A nanobody against a GrpB family protein

The starting design is a 118-residue nanobody set against a mostly helical stretch of its target, a GrpB family protein from Mammaliicoccus sciuri. Nothing here is measured in a lab: structures and outcomes alike are computed predictions.

Target sequence: KGLIKIKKVNIEKYNLYWVNLFAKESNNIKSIFGDELHSIHHIGSTSIPHISAKPIIDIMPIVNNIDNVDKYNHDFEKFDYDVHGEYGIVNRRYFTKLDKETNKKLYHVHVYDCKDDKNINRHLAFRDFLIEFPEVAK

Starting nanobody: QVQLQESGGGLVQPGGSLRLSCIASGRTSEINIVGWFRQVPGKERTFVSGILWSGGFTYYVNSVKGRFTISRDRAKNTVYLQMNSLKPEDTAVYYCAASRRGSPNRYWGQGTQVTVSS

Here is the predicted structure of the unmutated complex.
């Protein structure tokens, strides 16, 4: 909903290359978290075929214990991420990465504890509703 | 192979309430999201509200938020739409729809008429 209300933003038609960007960056995040990683998901508007979106890849790693995630902040910085902590959502960890060639926002990473069903399901339900009921985006 | 049957429509005065039901039968194990749509003659069906079958998350369009509540009864394979504070603008044929995970293909009911008029 918030994405479709933003006027004058740079939106693009669905691009299958977004799947490749997600796959490549998810491998980097897997290498950072190792055994801490429970699962990893492509979320947000670039994960929904057939809709226009800002070309930002939203990634949701789910971890076994959110309290452990701060130990990996330096590892994220080695992959050119900015570290934002909770950034307004209690018990989330948020990281962002710019495309160093264009200096445009490229990846937003939202980390949640595997027990945080509310936040996890909110992201997945949004994606599922828009894939299955694309009329919602209109 | 999934059949959906709506009920509960009718005539009601502005400010009134109605509860719609959608009973699913057949191969219901494939259902992921159940939603309500409505259609005014001469216009396309528009989404009203939806519910995730297994997890129970709900979504509402802004025009009904706070007035309509979607819910489900897993034992009865039934989804409900409680419609409170009804307005003449809510007058439409209401359709139940069910989707399969990851697919735009849907099963539809036959619809139930809701008329809000003084």
């Amino acid at each position: 909903k918030g994405l479709i209300k933003i006027k004058k933003v740079n939106i693009e038609k669905y691009n299958l290359y977004w799947v490749n960007l997600f796959a490549k960056e998810s491998n980097n995040i897997k290498s950072i978290f190792g055994d801490e990683l429970h699962s990893i998901h492509h979320i947000g508007s670039t994960s929904i075929p057939h809709i226009s979106a800002k070309p930002i890849i939203d990634i949701m790693p789910i971890v076994n214990n959110i309290d452990n995630v701060d130990k990996y902040n330096h590892d994220f910085e080695k992959f050119d991420y900015d570290v934002h902590g909770e950034y307004g959502i209690v018990n989330r960890r948020y990281f962002t990465k710019l495309d160093k060639e264009t200096n445009k926002k490229l990846y937003h990473v939202h980390v949640y504890d595997c027990k945080d069903d509310k936040n996890i399901n909110r992201h997945l339900a949004f994606r599922d509703f828009l894939i299955e009921f694309p009329e919602v985006a209109k | 192979q999934v059949q959906l049957q709506e009920s509960g429509g009718g005539l009601v005065q502005p400010g009134g309430s109605l509860r719609l039901s959608c009973i699913a039968s057949g191969r219901t194990s494939e259902i992921n999201i159940v939603g309500w749509f409505r259609q005014v003659p001469g216009k396309e069906r528009t989404f009203v509200s939806g519910i995730l079958w297994s997890g129970g998350f709900t979504y509402y369009v802004n025009s009904v938020k706070g007035r309509f509540t979607i819910s489900r009864d897993r034992a009865k394979n039934t989804v409900y739409l409680q419609m409170n504070s009804l307005k003449p603008e809510d007058t439409a044929v209401y359709y139940c729809a069910a989707s399969r995970r990851g697919s735009p293909n849907r099963y539809w009911g036959q619809g139930t008429q809701v008329t809000v008029s003084s």

Numbering is sequential along each chain and follows no antibody scheme. In the binder's CDR1, Asn32 hydrogen-bonds to target Glu132, and Ile33 lies against target Asp128, Phe129, Glu132 and Phe133. Framework residues Phe37 and Phe47 between them cover target Phe133, Glu135 and Val136. In CDR2, Phe57 rests on target Ala125, and Tyr59 on target Phe129 and Val136. In CDR3, Ser99 and the backbone of Gly102 hydrogen-bond to target Glu132, while Arg106 reaches target Glu132, Phe133 and Glu135. All edits are to the binder, each made on the best design so far, the incumbent.

Were the binder to take on Phe57Ala and Arg106Tyr, the predicted result would be a large loss of binding. Alanine removes the ring resting on target Ala125, and tyrosine cannot reproduce arginine's salt bridge to target Glu135. The variant has no reliable placement on the target, and either edit could be responsible.

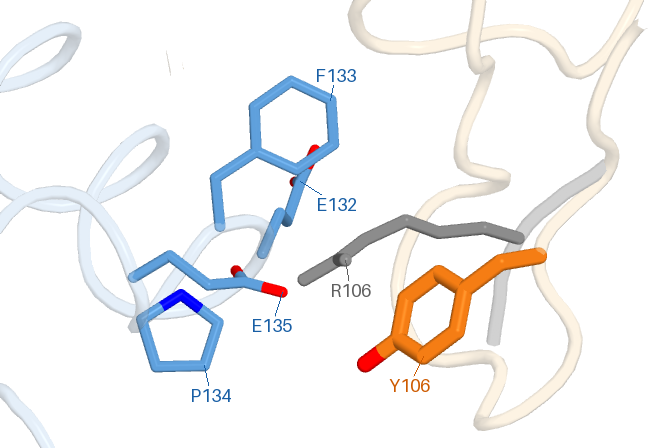
Arg106Tyr laid onto the incumbent's pose, with the old side chain gray, the new one orange, and target Glu132, Phe133, Pro134 and Glu135 blue. The close-ups each come from a single predicted structure, whose polar contacts are dashed; the description keeps to bonds found in a majority of the models.

The Phe57Ile variant is compared with the incumbent, and its predicted binding is judged worse. Isoleucine is still hydrophobic but may cover target Ala125 less well than a ring, at least in this version of CDR2. Its own contacts are too uncertain to read.

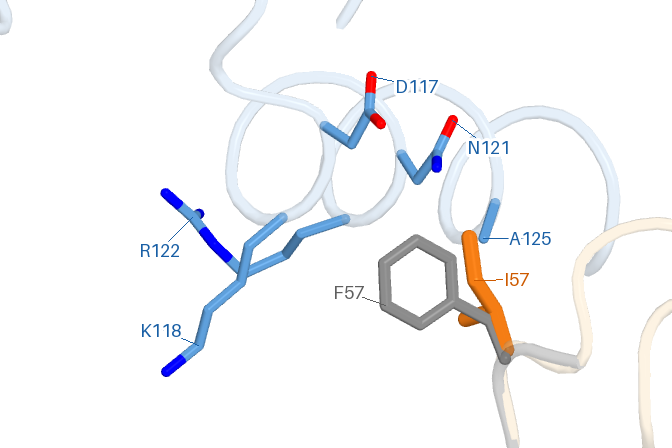
Phe57Ile laid onto the incumbent's pose, near target Asn121, Arg122 and Ala125.

For Arg100Pro with Ser103Pro, the computed effect is unfavorable for binding. Both original CDR3 residues only graze target Glu132, so lost contacts explain little. Two prolines may distort the loop that presents the binder's Ser99 and Gly102 to that glutamate.

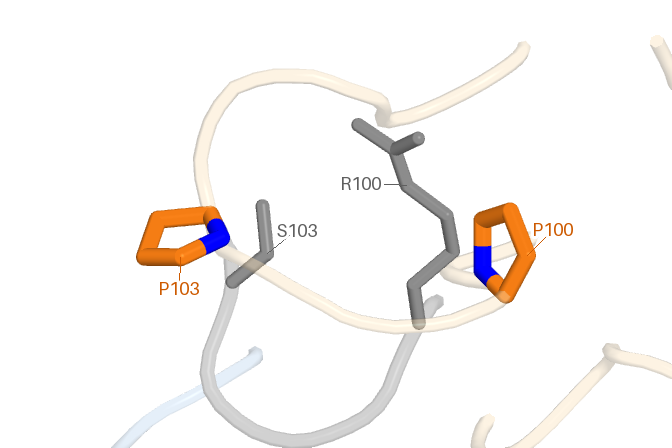
Arg100Pro and Ser103Pro, with no target residue near enough to draw.

The Arg106Leu variant looks, in the model, like a far worse binder than the incumbent. Arginine lies on target Phe133, hydrogen-bonds to the backbone of target Glu132 and pairs with target Glu135. Leucine could supply only the hydrophobic part, which suggests that the polar tip matters.

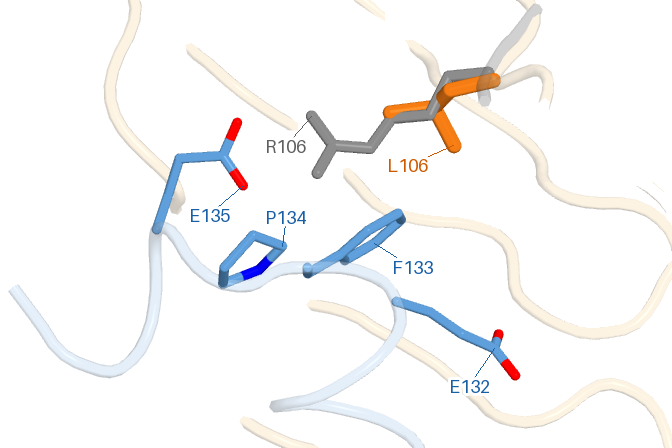
Arg106Leu laid onto the incumbent's pose, beside target Glu132, Phe133 and Glu135.

Modeling suggests that, upon Arg100Gly, the binder loses affinity for the target. The arginine's marginal contact with target Glu132 does not account for this. Glycine may loosen CDR3 right beside the hydrogen-bonding Ser99.

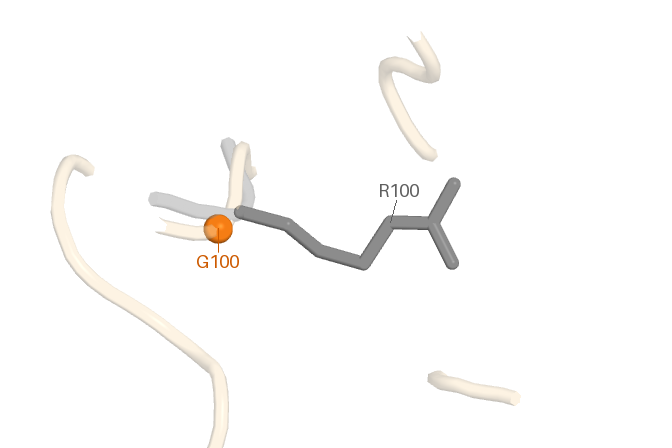
Arg100Gly, with no target residue within drawing range.

If the binder undergoes Gly50Leu, its complex with the target is expected to form less readily. This CDR2 glycine only brushes target Phe129. A leucine there may crowd the interface or neighboring binder residues, though no dependable structure confirms it.

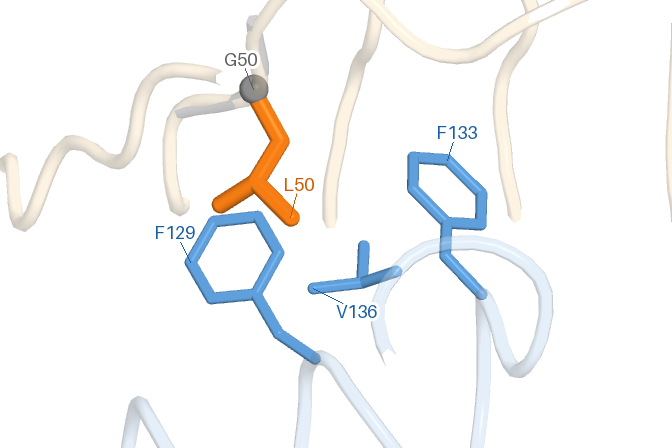
Gly50Leu laid onto the incumbent's pose, near target Phe129, Phe133 and Val136.

Were the binder to adopt Gly50Tyr and Ile51Trp, predicted binding would fall sharply. Two CDR2 residues at the fringe of target Phe129 become large aromatics. Crowding would fit the result with leucine at position 50, but the tryptophan could also disturb the nanobody's own packing.

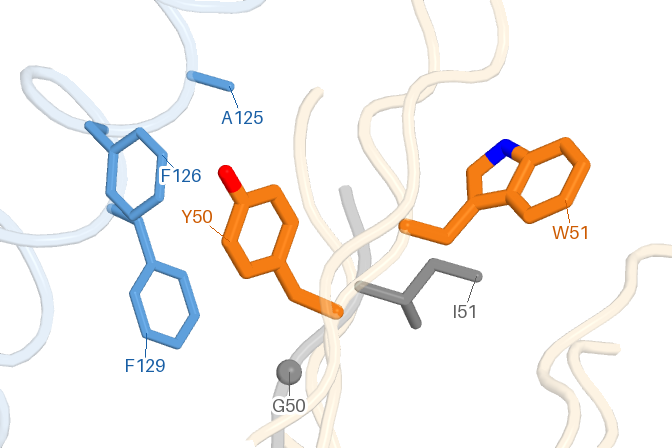
Gly50Tyr and Ile51Trp, with target Ala125, Phe126 and Phe129.

The variant carrying Tyr59Phe and Ala97Met is set against the incumbent, and its modeled binding is judged worse. Phenylalanine keeps the ring that meets target Phe129 and Val136, dropping only the hydroxyl. Methionine adds bulk at the base of CDR3, where alanine just reaches target Phe133. Their effects cannot be separated.

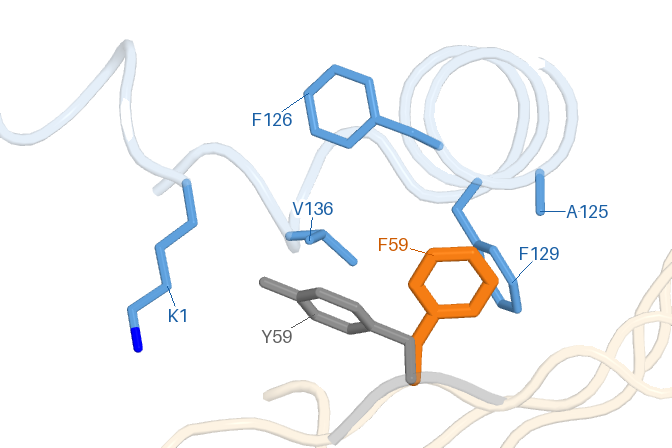
Tyr59Phe laid onto the incumbent's pose, near target Phe129 and Val136.

For Arg106Pro, the predicted effect is strongly unfavorable for binding. Proline has neither the reach nor the charge to pair with target Glu135, and it constrains the backbone too. Losing arginine's contacts is the simplest explanation, shared with the leucine variant.

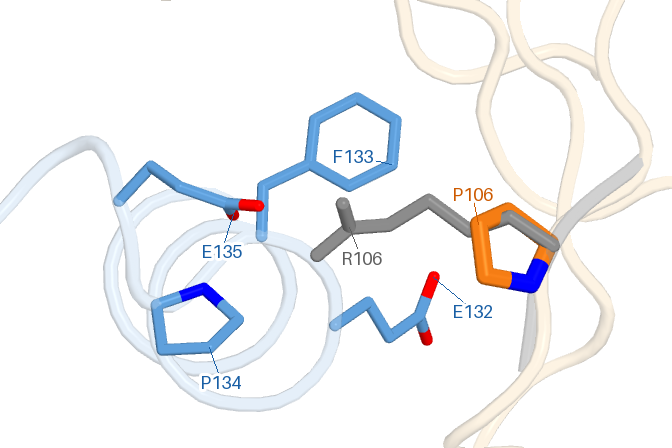
Arg106Pro laid onto the incumbent's pose, beside target Glu132, Phe133 and Glu135.

The variant with Phe57Tyr and Ser103Lys looks like a better binder than the incumbent in the prediction. Tyr57 keeps the contact with target Ala125 and extends to target Asn121 and Arg122, polar neighbors that plausibly suit its hydroxyl. Lys103 only skims target Ile131 and Glu132, though its charge may complement this acidic patch. Elsewhere, binder Asn32 gains a hydrogen bond to target Asp128, binder Ala97 settles on target Phe133, and binder Arg101 comes near the like charge of target Arg127. Neither edit can be credited alone, and both enter the new incumbent.

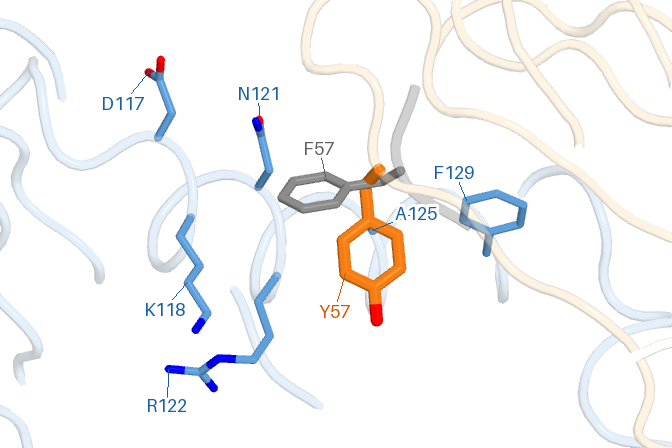
Phe57Tyr, with target Asn121, Arg122, Ala125 and Phe129.

Modeling suggests that, upon Arg106Ser, the binder loses much of its affinity. In the new incumbent, arginine still lies on target Phe133 and forms its salt bridge with target Glu135. Serine, short and neutral, probably replaces neither interaction.

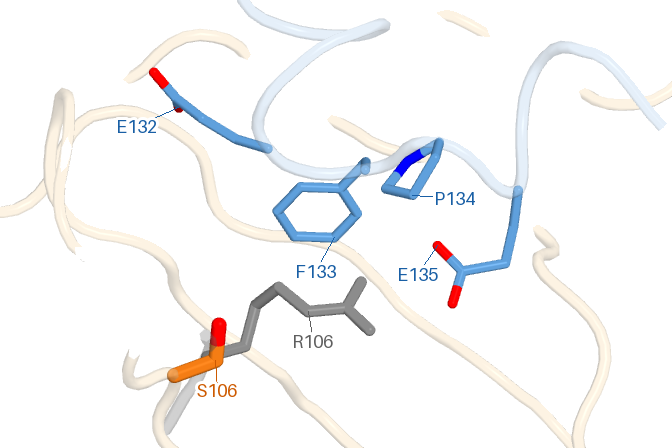
Arg106Ser laid onto the incumbent's pose, beside target Glu132, Phe133 and Glu135.

If the binder undergoes Tyr57Ala, the complex is predicted to form far less readily. A methyl group is unlikely to span target Asn121, Arg122 and Ala125 as tyrosine does. The position appears to need a sizable packing surface.

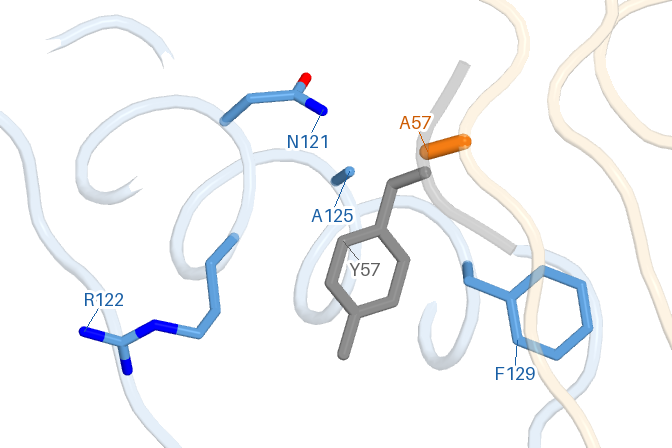
Tyr57Ala, with target Asn121, Arg122, Ala125 and Phe129.

Were the binder to take on Tyr59Val, the predicted result would be improved binding. Tyrosine contacts target Phe129 and Val136, whereas valine here holds only Phe129, so the contacts do not explain the gain. A compact, beta-branched residue may suit the strand or let the surfaces fit more easily. Val59 is carried forward.

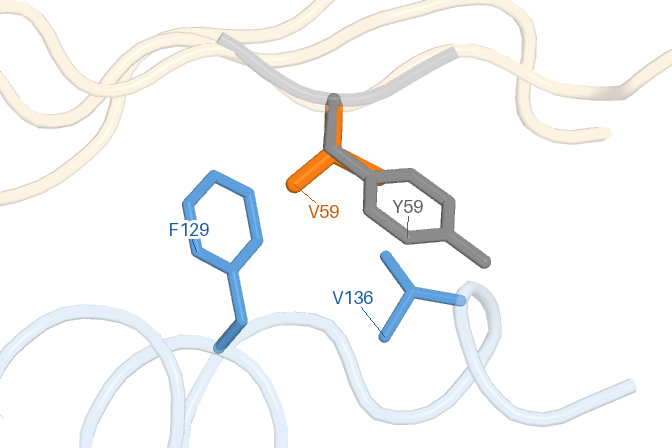
Tyr59Val, with target Phe129 and Val136.

The variant with Ile51Asn and Gly55Pro is compared with the incumbent, and its computed binding is judged far worse. In the incumbent, the Gly55 backbone hydrogen-bonds to target Asn121, and proline could reshape that CDR2 turn. Ile51 hardly meets target Phe129, but a polar replacement may weaken the loop's internal support. Either could contribute.

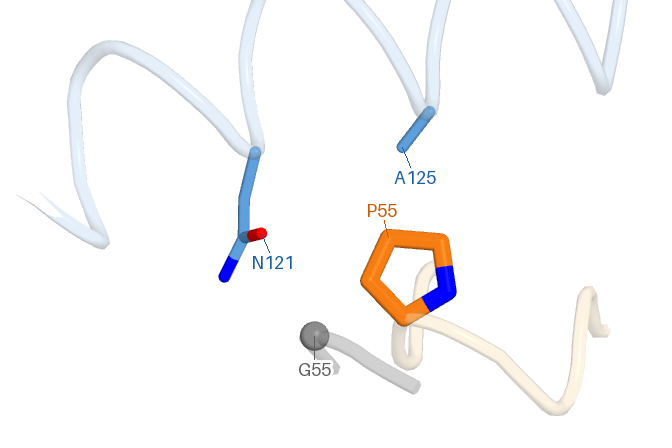
Gly55Pro, with target Asn121 and Ala125.

For Tyr57Lys, the modeled effect is strongly unfavorable for binding. The ring lying on target Asn121, Arg122 and Ala125 gives way to a flexible, positive chain. Poorer packing and repulsion from target Arg122 are plausible causes, though the variant cannot be placed with confidence.

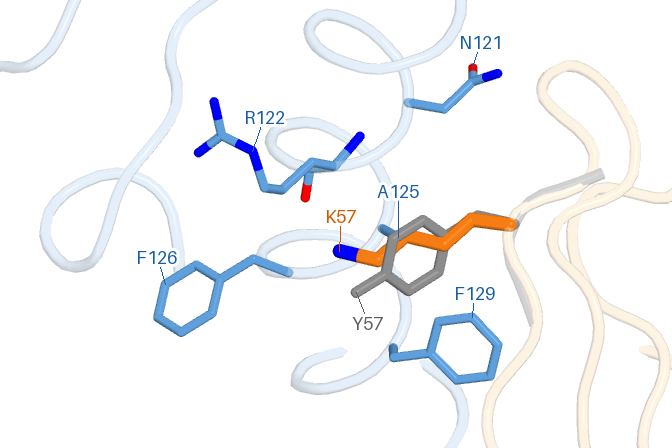
Tyr57Lys laid onto the incumbent's pose, near target Asn121, Arg122 and Ala125.

The variant with Leu52Tyr and Tyr57Ile looks, by prediction, like a better binder than the incumbent. In CDR2, Leu52 touches only target Ala125, while Tyr52 spreads over target Asn121, Leu124, Ala125 and Asp128 and hydrogen-bonds to that aspartate. Ile57 keeps target Asn121 and Ala125 but gives up Arg122, and binder Gly55 loses its hydrogen bond to target Asn121. Isoleucine at position 57 fares worse in the starting design, so the new ring nearby may compensate for it, although neither edit is tested alone on this incumbent. Both are kept.

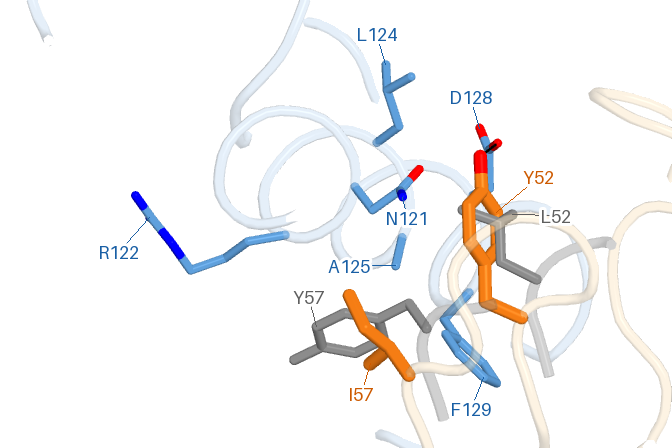
Leu52Tyr and Tyr57Ile, with target Asn121, Arg122, Leu124, Ala125 and Asp128.

If the binder undergoes Gly55Asn and Arg106Lys, the complex is expected to form far less readily. Gly55 now scarcely reaches target Asn121, but its flexibility may still serve the turn. Lysine keeps the positive charge yet lacks arginine's flat guanidinium group, which may matter against target Phe133 and Glu135. The pairing leaves the cause open.

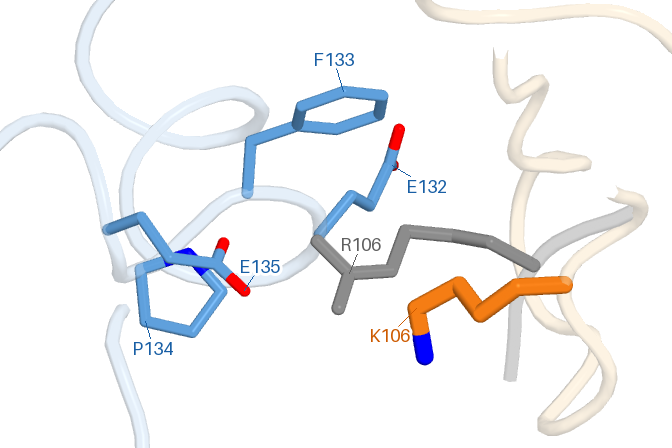
Arg106Lys laid onto the incumbent's pose, beside target Glu132, Phe133 and Glu135.

The best design overall carries Leu52Tyr, Phe57Ile, Tyr59Val and Ser103Lys relative to the start. It is predicted to bind far better than the starting design, with moderate confidence in the modeled interface. In that model, binder Val59 touches both target Phe129 and Val136, and binder Arg101 forms a salt bridge with target Asp128 while staying near target Arg127.

Final nanobody: QVQLQESGGGLVQPGGSLRLSCIASGRTSEINIVGWFRQVPGKERTFVSGIYWSGGITVYVNSVKGRFTISRDRAKNTVYLQMNSLKPEDTAVYYCAASRRGKPNRYWGQGTQVTVSS

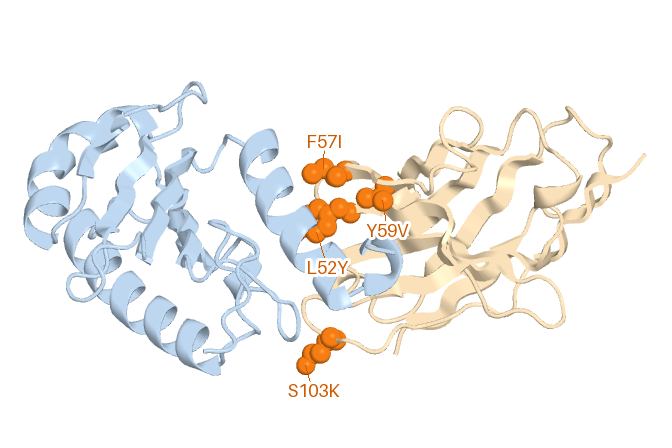
The whole final complex, with the target pale blue, the binder pale orange and the side chains that differ from the start as orange spheres.

The predictions favor a binder that covers target Phe129, Phe133 and Val136 with hydrophobic side chains and gives the surrounding acidic residues polar partners. Binder Ile33, Phe37, Phe47, Ala97 and a compact Val59 provide the cover, while binder Asn32, Ser99 and the Gly102 backbone hydrogen-bond to target Glu132. The clearest preference is for arginine at binder position 106, against target Phe133 and Glu135: every variant replacing it is predicted to bind far worse.

Around target Ala125, the predictions favor a tyrosine at binder position 52 that reaches target Asp128, paired with a substantial uncharged residue at 57, here isoleucine. They disfavor alanine or lysine at binder position 57, bulk at 50 and glycine at 100. Prolines in the CDR2 and CDR3 loops and replacements of binder Ile51 or Gly55 also look best avoided, though that evidence comes mostly from paired edits.